The starting design is an 82-residue helical minibinder, modelled with its second and third helices lying against the bacterial co-chaperonin GroES.

Target sequence: MNLKPLGDRIVIEPLSKEEREGKTTSGIVIPDTAEKERPEEGKVVAVGPGKMSEDGRIIPMSLKIGARVLFTKYGPHEVKVEGKEYLIAREEDVLAVIE

Starting binder sequence: GRRERRRAIREMRDILEEILRLRRRLRRVDRRGFEFYDSNVDRLERNFHDLIRDEASRRDIRILRRNLEFTLREIREALRAS

A model of the two together, with the target as the first chain:
């Protein structure tokens, strides 16, 4: 029943706006630049087996299930499974692991 | 330069408009295909507008363009098979 990514792909559960921000700050205007090119955050919920190199060897994945990641918003493919939204991304689209 | 950026943006807009047109056809003839692609198409549209608003890098333009082209190809295949 779970998405199983292929190759070097991962499945990310995006953080909701509320989870990402914690508490809302009522009445505060966010400048336009605050949202410019901001990377997205999410939790890795599945990890593929790894990309095959030219030599035929599997390049091991460095990300693990449970990792909290920042990633470029333009790369992931959004899918909906049983009403829930997930992102499928390449490991290379991950910018950083948080913590 | 700036002229190449504008051409890329125009071409991506054309691709996105075709994707949106094909999504409407997909909704009529292949409900499962429509439901599968619907969220991704919405994300692509938002990302395209954000890309313009934020004057995104050449790298980001290249990434989103590849995603647009891939999605267009997949929807066309789904329509052909329906």
């Amino acid at each position: 029943m779970n998405l199983k990514p292929l190759g070097d792909r991962i499945v990310i559960e995006p953080l909701s706006k509320e989870e990402r921000e914690g508490k809302t700050t009522s009445g505060i205007v966010i400048p336009d630049t605050a949202e410019k090119e901001r990377p997205e955050e999410g939790k890795v919920v599945a990890v593929g087996p790894g990309k095959m190199s030219e030599d035929g060897r599997i390049i091991p994945m460095s990300l693990k299930i449970g990792a909290r990641v920042l990633f470029t918003k333009y790369g992931p493919h959004e899918v909906k499974v049983e009403g829930k939204e997930y992102l499928i991304a390449r490991e290379e689209d991950v910018l950083a692991v948080i913590e | 330069g700036r002229r190449e950026r504008r051409r890329a943006i125009r071409e991506m807009r054309d691709i996105l408009e075709e994707i949106l047109r094909l999504r409407r056809r997909l909704r009529r003839v292949d409900r499962r295909g429509f439901e599968f692609y619907d969220s991704n198409v919405d994300r692509l549209e938002r990302n395209f507008h954000d890309l313009i608003r934020d004057e995104a890098s050449r790298r980001d333009i290249r990434i989103l363009r590849r995603n647009l082209e891939f999605t267009l190809r997949e929807i066309r295949e789904a329509l052909r098979a329906s």

The binder's second helix runs past target K73, H77 and E78, while side chains from both helices gather around Y74, in a target loop. Every structure and every verdict on binding here is computed, not measured. Each trial mutates the best design so far, and its mutations are kept only if predicted binding improves.

Problem: Binder D50 forms a salt bridge with target K73, and binder F70 rests against target H77. How does predicted binding shift, if at all, with D50->I + F70->W?

Solution: It doesn't shift appreciably. I50 still touches K73 and W70 still meets H77, so the salt bridge appears dispensable.

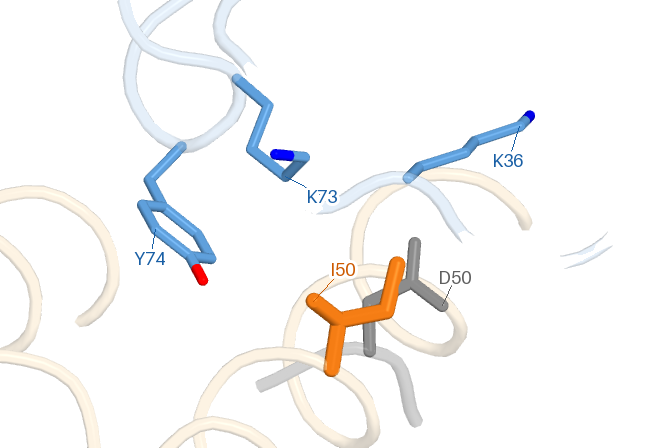
D50->I near target K36, K73 and Y74, with the old side chain gray, the new one orange and target residues blue. Dashes in these pictures mark polar contacts in a single prediction; the description keeps to bonds found in a majority of the models.

Problem: Binder D54 touches target E37, and binder I63 touches target Y74. Does D54->T + I63->V reduce predicted affinity?

Solution: No, it leaves it about as is. T54 hydrogen-bonds to E37 and touches target K36, while the smaller V63 still reaches Y74. Contacts lost elsewhere may offset any gain.

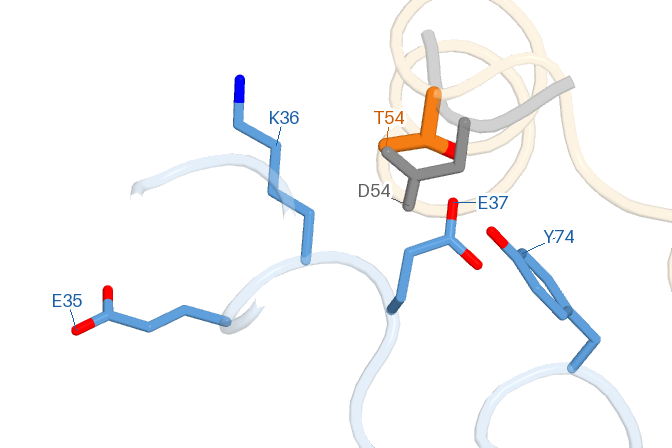
D54->T near target E35, K36, E37 and Y74.

Problem: Binder D50 pairs with target K73, while binder E55, in a loop, has no lasting partner. What is the expected affinity change for D50->L + E55->Y?

Solution: None to speak of. L50 only grazes target K73 and Y74, and Y55 finds no partner. Again the salt bridge seems to add little.

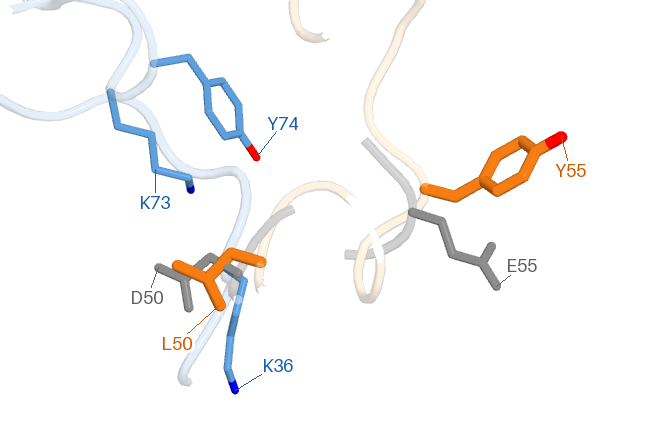
D50->L + E55->Y with target K36, K73 and Y74.

Problem: Binder R43 bridges to target E40 and E78, touches L87 and hydrogen-bonds to the backbone of K73, the partner of binder D50. Claim: R43->N + D50->W is predicted to beat the best design so far. Agree or disagree?

Solution: Disagree; it is predicted to bind worse, and its placement becomes uncertain. A short, neutral asparagine probably cannot serve both glutamates, though the bulky tryptophan may share the blame.

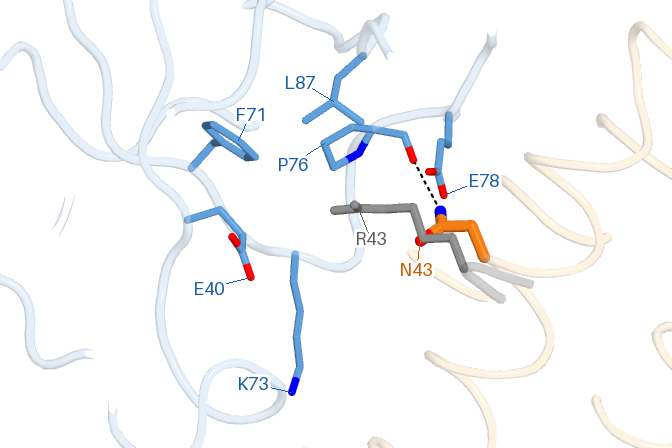
R43->N near target E40, K73, E78 and L87.

Problem: Binder R43 pairs with target E40 and E78, and binder A56, in a loop, touches target Y74. How would you describe the predicted impact of R43->D + A56->N?

Solution: Strongly negative, most likely. No reliable docking emerges. Aspartate would plausibly be repelled by the two glutamates, but its effect is not separated from that of N56.

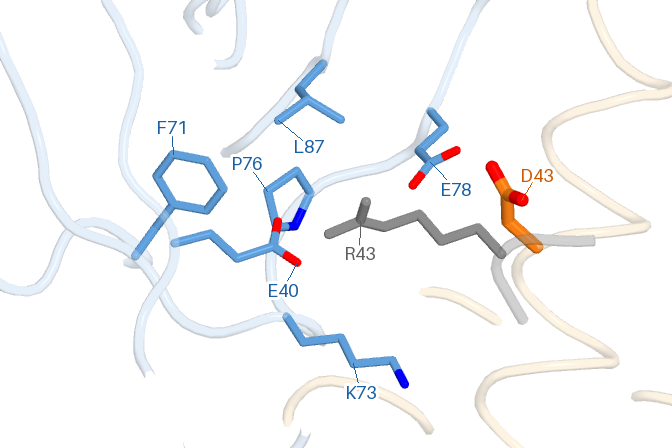
R43->D near target E40, K73, E78 and L87.

Problem: Binder N40 hydrogen-bonds to target H77 and the E78 backbone, and binder R66 sits near the like-charged target R90. Can you tell how modelled binding shifts with N40->L + R66->E?

Solution: It shifts downward, leaving the new contacts unclear. Leucine's side chain cannot form hydrogen bonds, which may outweigh any relief of repulsion, but either mutation could be responsible.

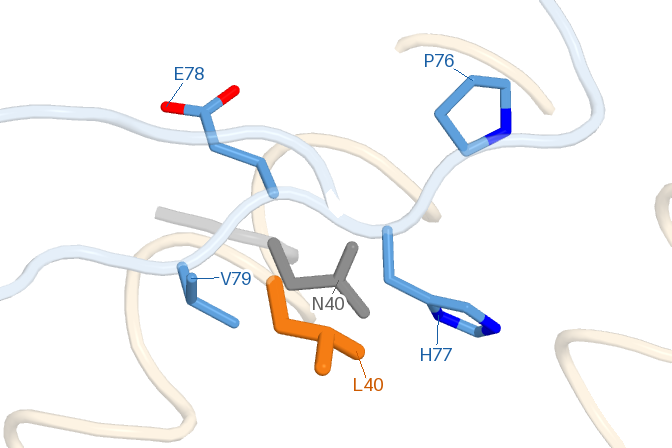
N40->L near target P76, H77, E78 and V79.

Problem: Binder L51, in the second helix, lies against target Y74. Does L51->K reduce computed affinity?

Solution: Yes, it reduces it sharply, and the binder no longer docks convincingly. This lone mutation suggests that the tyrosine ring needs a nonpolar neighbour here, where burying a charge would be costly.

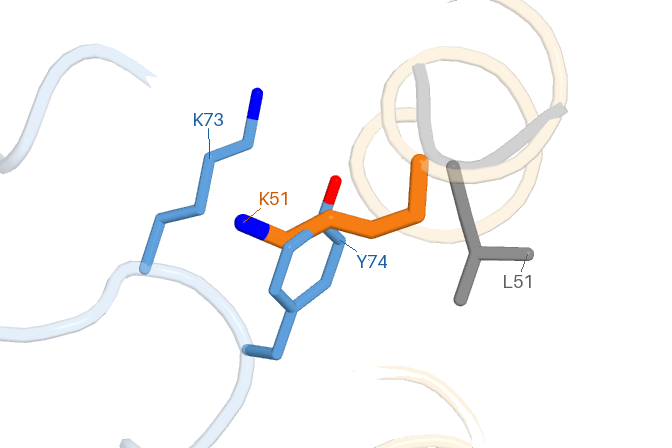
L51->K, laid onto the earlier design's pose, with target K73 and Y74.

Problem: Binder F70, in the third helix, leans on target H77. What affinity change is expected for F70->E?

Solution: An increase, making this the best design so far. E70 hydrogen-bonds to H77 and forms a salt bridge with target R90, which binder R66 now also touches. An acid probably suits this polar, basic patch better than an aromatic ring does.

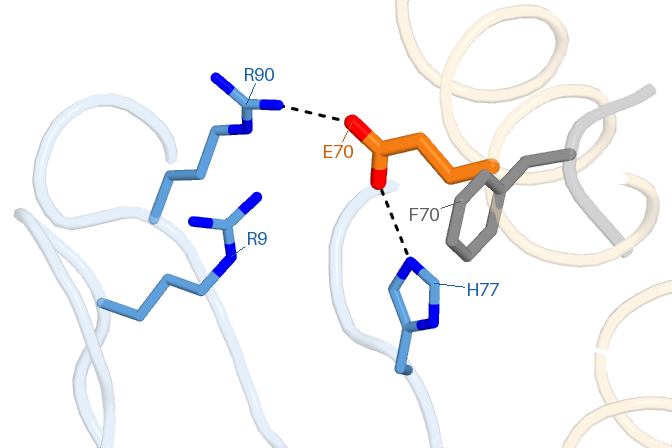
F70->E near target R9, H77 and R90.

Problem: Binder R43 still pairs with target E40 and E78. Binder N67 hydrogen-bonds to target H77 and the backbone of Y74, G75 and P76. Claim: R43->Q + N67->Q improves predicted binding. Agree or disagree?

Solution: Disagree; it is predicted to bind far worse, with no dependable placement. Glutamine removes the charge at 43 and may be too long to fit the loop at 67. Either could explain the drop.

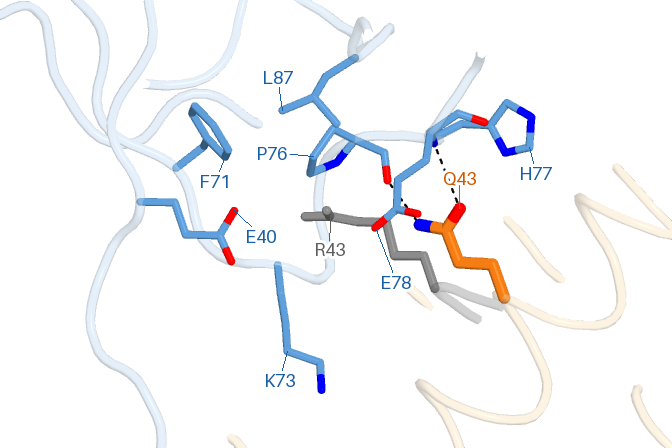
R43->Q near target E40, K73, H77 and E78.

Problem: Binder N47 hydrogen-bonds to the backbone of target K73 and touches Y74, while binder D50 meets the K73 side chain. What impact is N47->Y + D50->W predicted to have?

Solution: A very negative one, most likely. The binder's position is unresolved, but two large rings may crowd the target loop and disrupt the backbone bond.

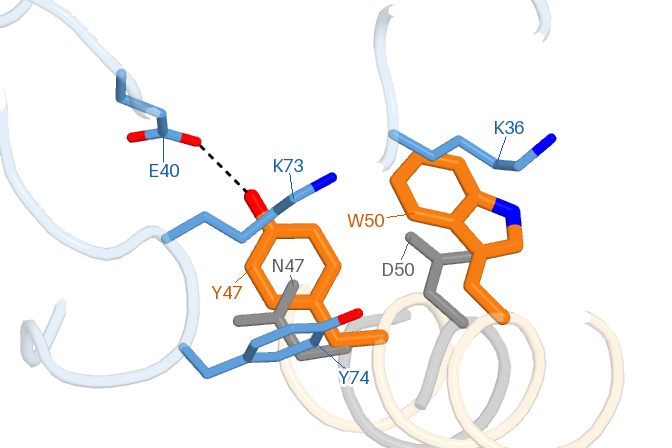
N47->Y + D50->W near target K36, E40, K73 and Y74.

Problem: Binder L64 touches target Y74, and binder E70 engages target H77 and R90. How does computed binding shift, if at all, with L64->H + E70->I?

Solution: It shifts downward. H64 still meets Y74, but I70 merely brushes its partners, and binder N67 loses its hydrogen bonds to target P76 and H77. Losing the acid is a likely cause, though H64 may contribute.

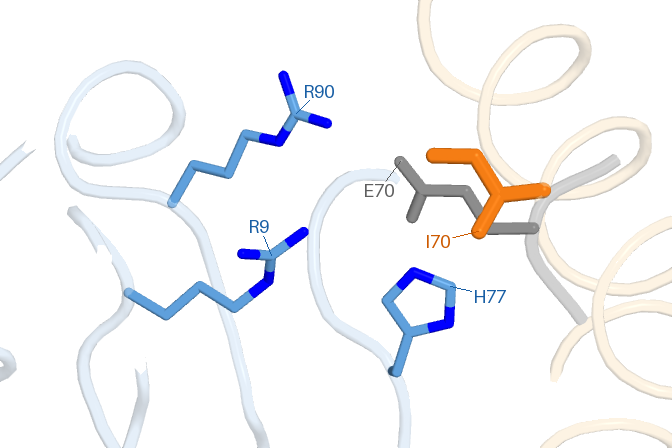
E70->I near target R9, H77 and R90.

Problem: Binder R25 and R80, in the first and third helices, make no regular contact with GroES. Does R25->E + R80->A reduce predicted affinity?

Solution: No, it stays about level. The replacements also remain off the interface, which probably explains why the change in charge matters so little.

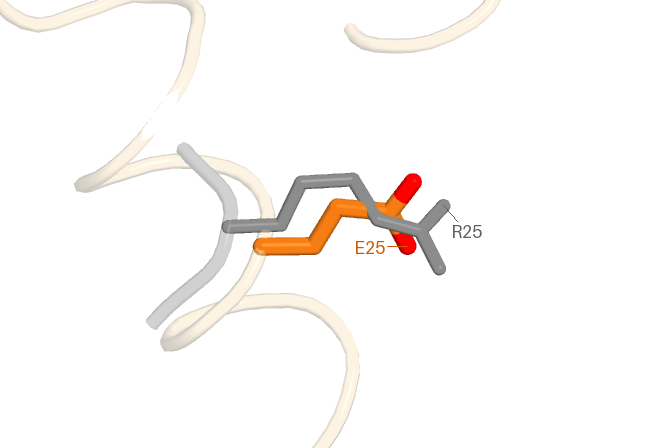
R25->E, with no target residue near enough to draw.

Problem: Binder R76, in the third helix, has no consistent target partner. What is the expected affinity change for R76->Q?

Solution: Essentially none. Q76 gains no partner either, so this charge seems unimportant to the interface.

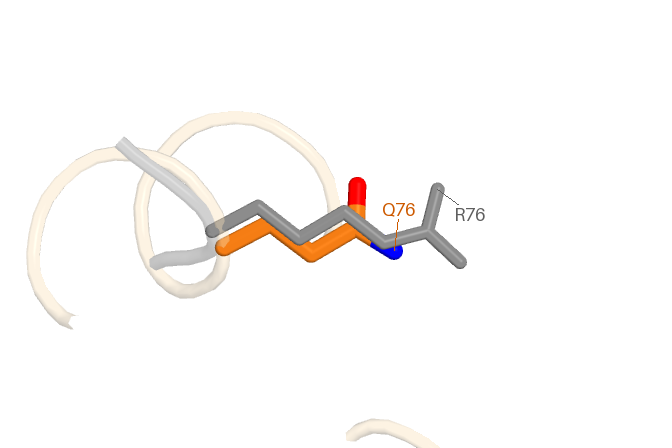
R76->Q, with no target residue near enough to draw.

Problem: Binder S39 touches target E78, and binder R46 forms a salt bridge with it. Claim: S39->T + R46->Q makes a better predicted binder. Agree or disagree?

Solution: Disagree; it's modelled as about equal. T39 keeps its contact, while Q46 lets go of E78. Binder R43 may supply enough positive charge there, or hydrogen bonds gained elsewhere may compensate.

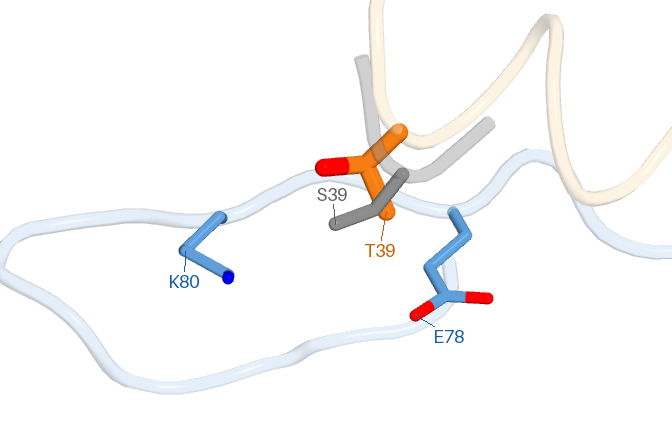
S39->T near target E78 and K80.

Problem: Binder M12, in the first helix, is off the interface, and binder D60, in the third, touches target Y74. How would you describe the predicted impact of M12->L + D60->N?

Solution: Positive, most likely, and both mutations join E70 in the best design so far. N60 keeps the Y74 contact and adds hydrogen bonds to target E37 and T72. A neutral amide plausibly suits the acidic E37 better than aspartate does. L12 stays off the interface, although an indirect contribution is possible.

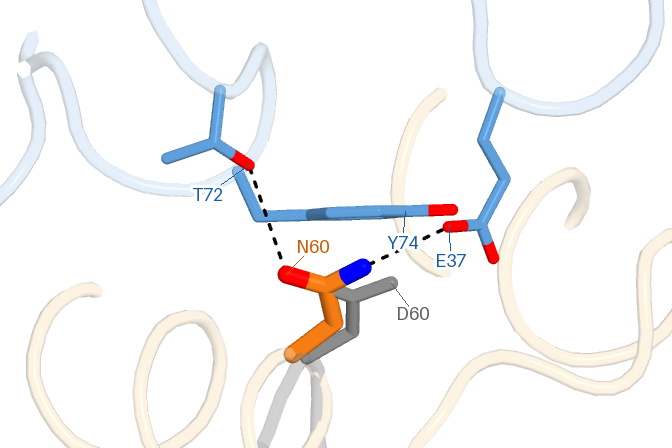
D60->N near target E37, T72 and Y74.

Problem: Binder I52 and I75, in the second and third helices, lack stable target contacts. How does predicted binding shift with I52->V + I75->L?

Solution: It hardly shifts. Neither new residue engages the target, and such conservative swaps probably preserve the fold.

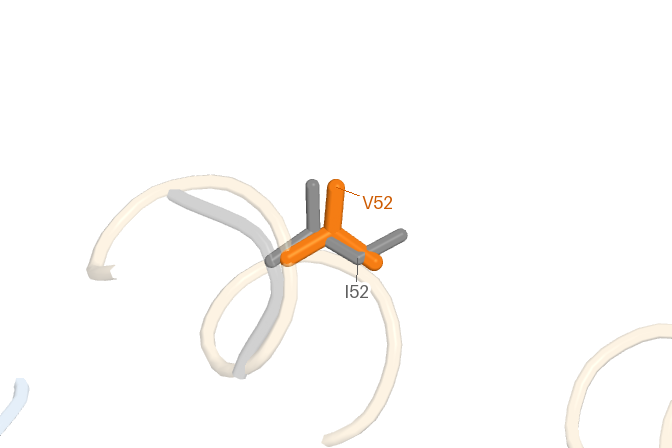
I52->V, with no target residue near enough to draw.

Problem: Binder G33, in the second helix, has no target partner, and binder E74, in the third, only skims target H77. Does G33->A + E74->F reduce modelled affinity?

Solution: No, it raises it, and both mutations are kept. Neither new residue holds the target, so direct contacts don't explain the gain. However, binder F36 now touches target V81 and makes a backbone hydrogen bond with target K80, and binder Y37 bonds to H77, although binder N60 releases target T72. Alanine may steady the helix, or phenylalanine may reposition its neighbours.

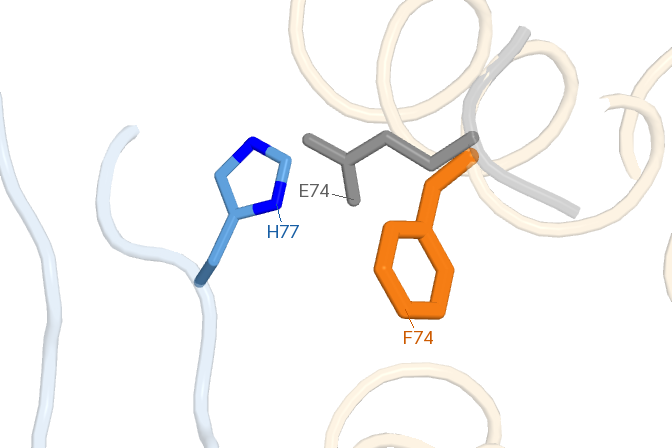
Binder E74->F with target H77.

The best design overall carries M12->L + G33->A + D60->N + F70->E + E74->F. It is predicted to bind far better than the start, with a confidently modelled interface.

Final binder sequence: GRRERRRAIRELRDILEEILRLRRRLRRVDRRAFEFYDSNVDRLERNFHDLIRDEASRRNIRILRRNLEETLRFIREALRAS

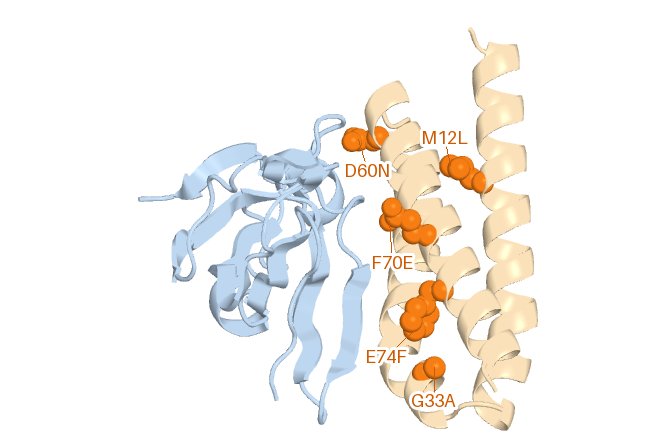
The final complex, with the target pale blue, the binder pale orange and side chains that differ from the start as orange spheres.

The predictions favor a binder that surrounds target Y74 with nonpolar side chains at 51, 63 and 64, with the clearest evidence for L51. They also favor matched charges: binder R43 against target E40 and E78, and binder E70 against target H77 and R90. Asparagines at binder 40, 47, 60 and 67 supply hydrogen bonds, many to the target backbone, though none is tested alone. Binder F36 and Y37 extend the interface along the target strand around V79, while the salt bridges from binder 46 and 50 appear optional.

The predictions disfavor lysine at 51 and every tested pair that replaces R43. Paired trials also argue against large rings at both 47 and 50, against N40->L + R66->E, and against L64->H + E70->I.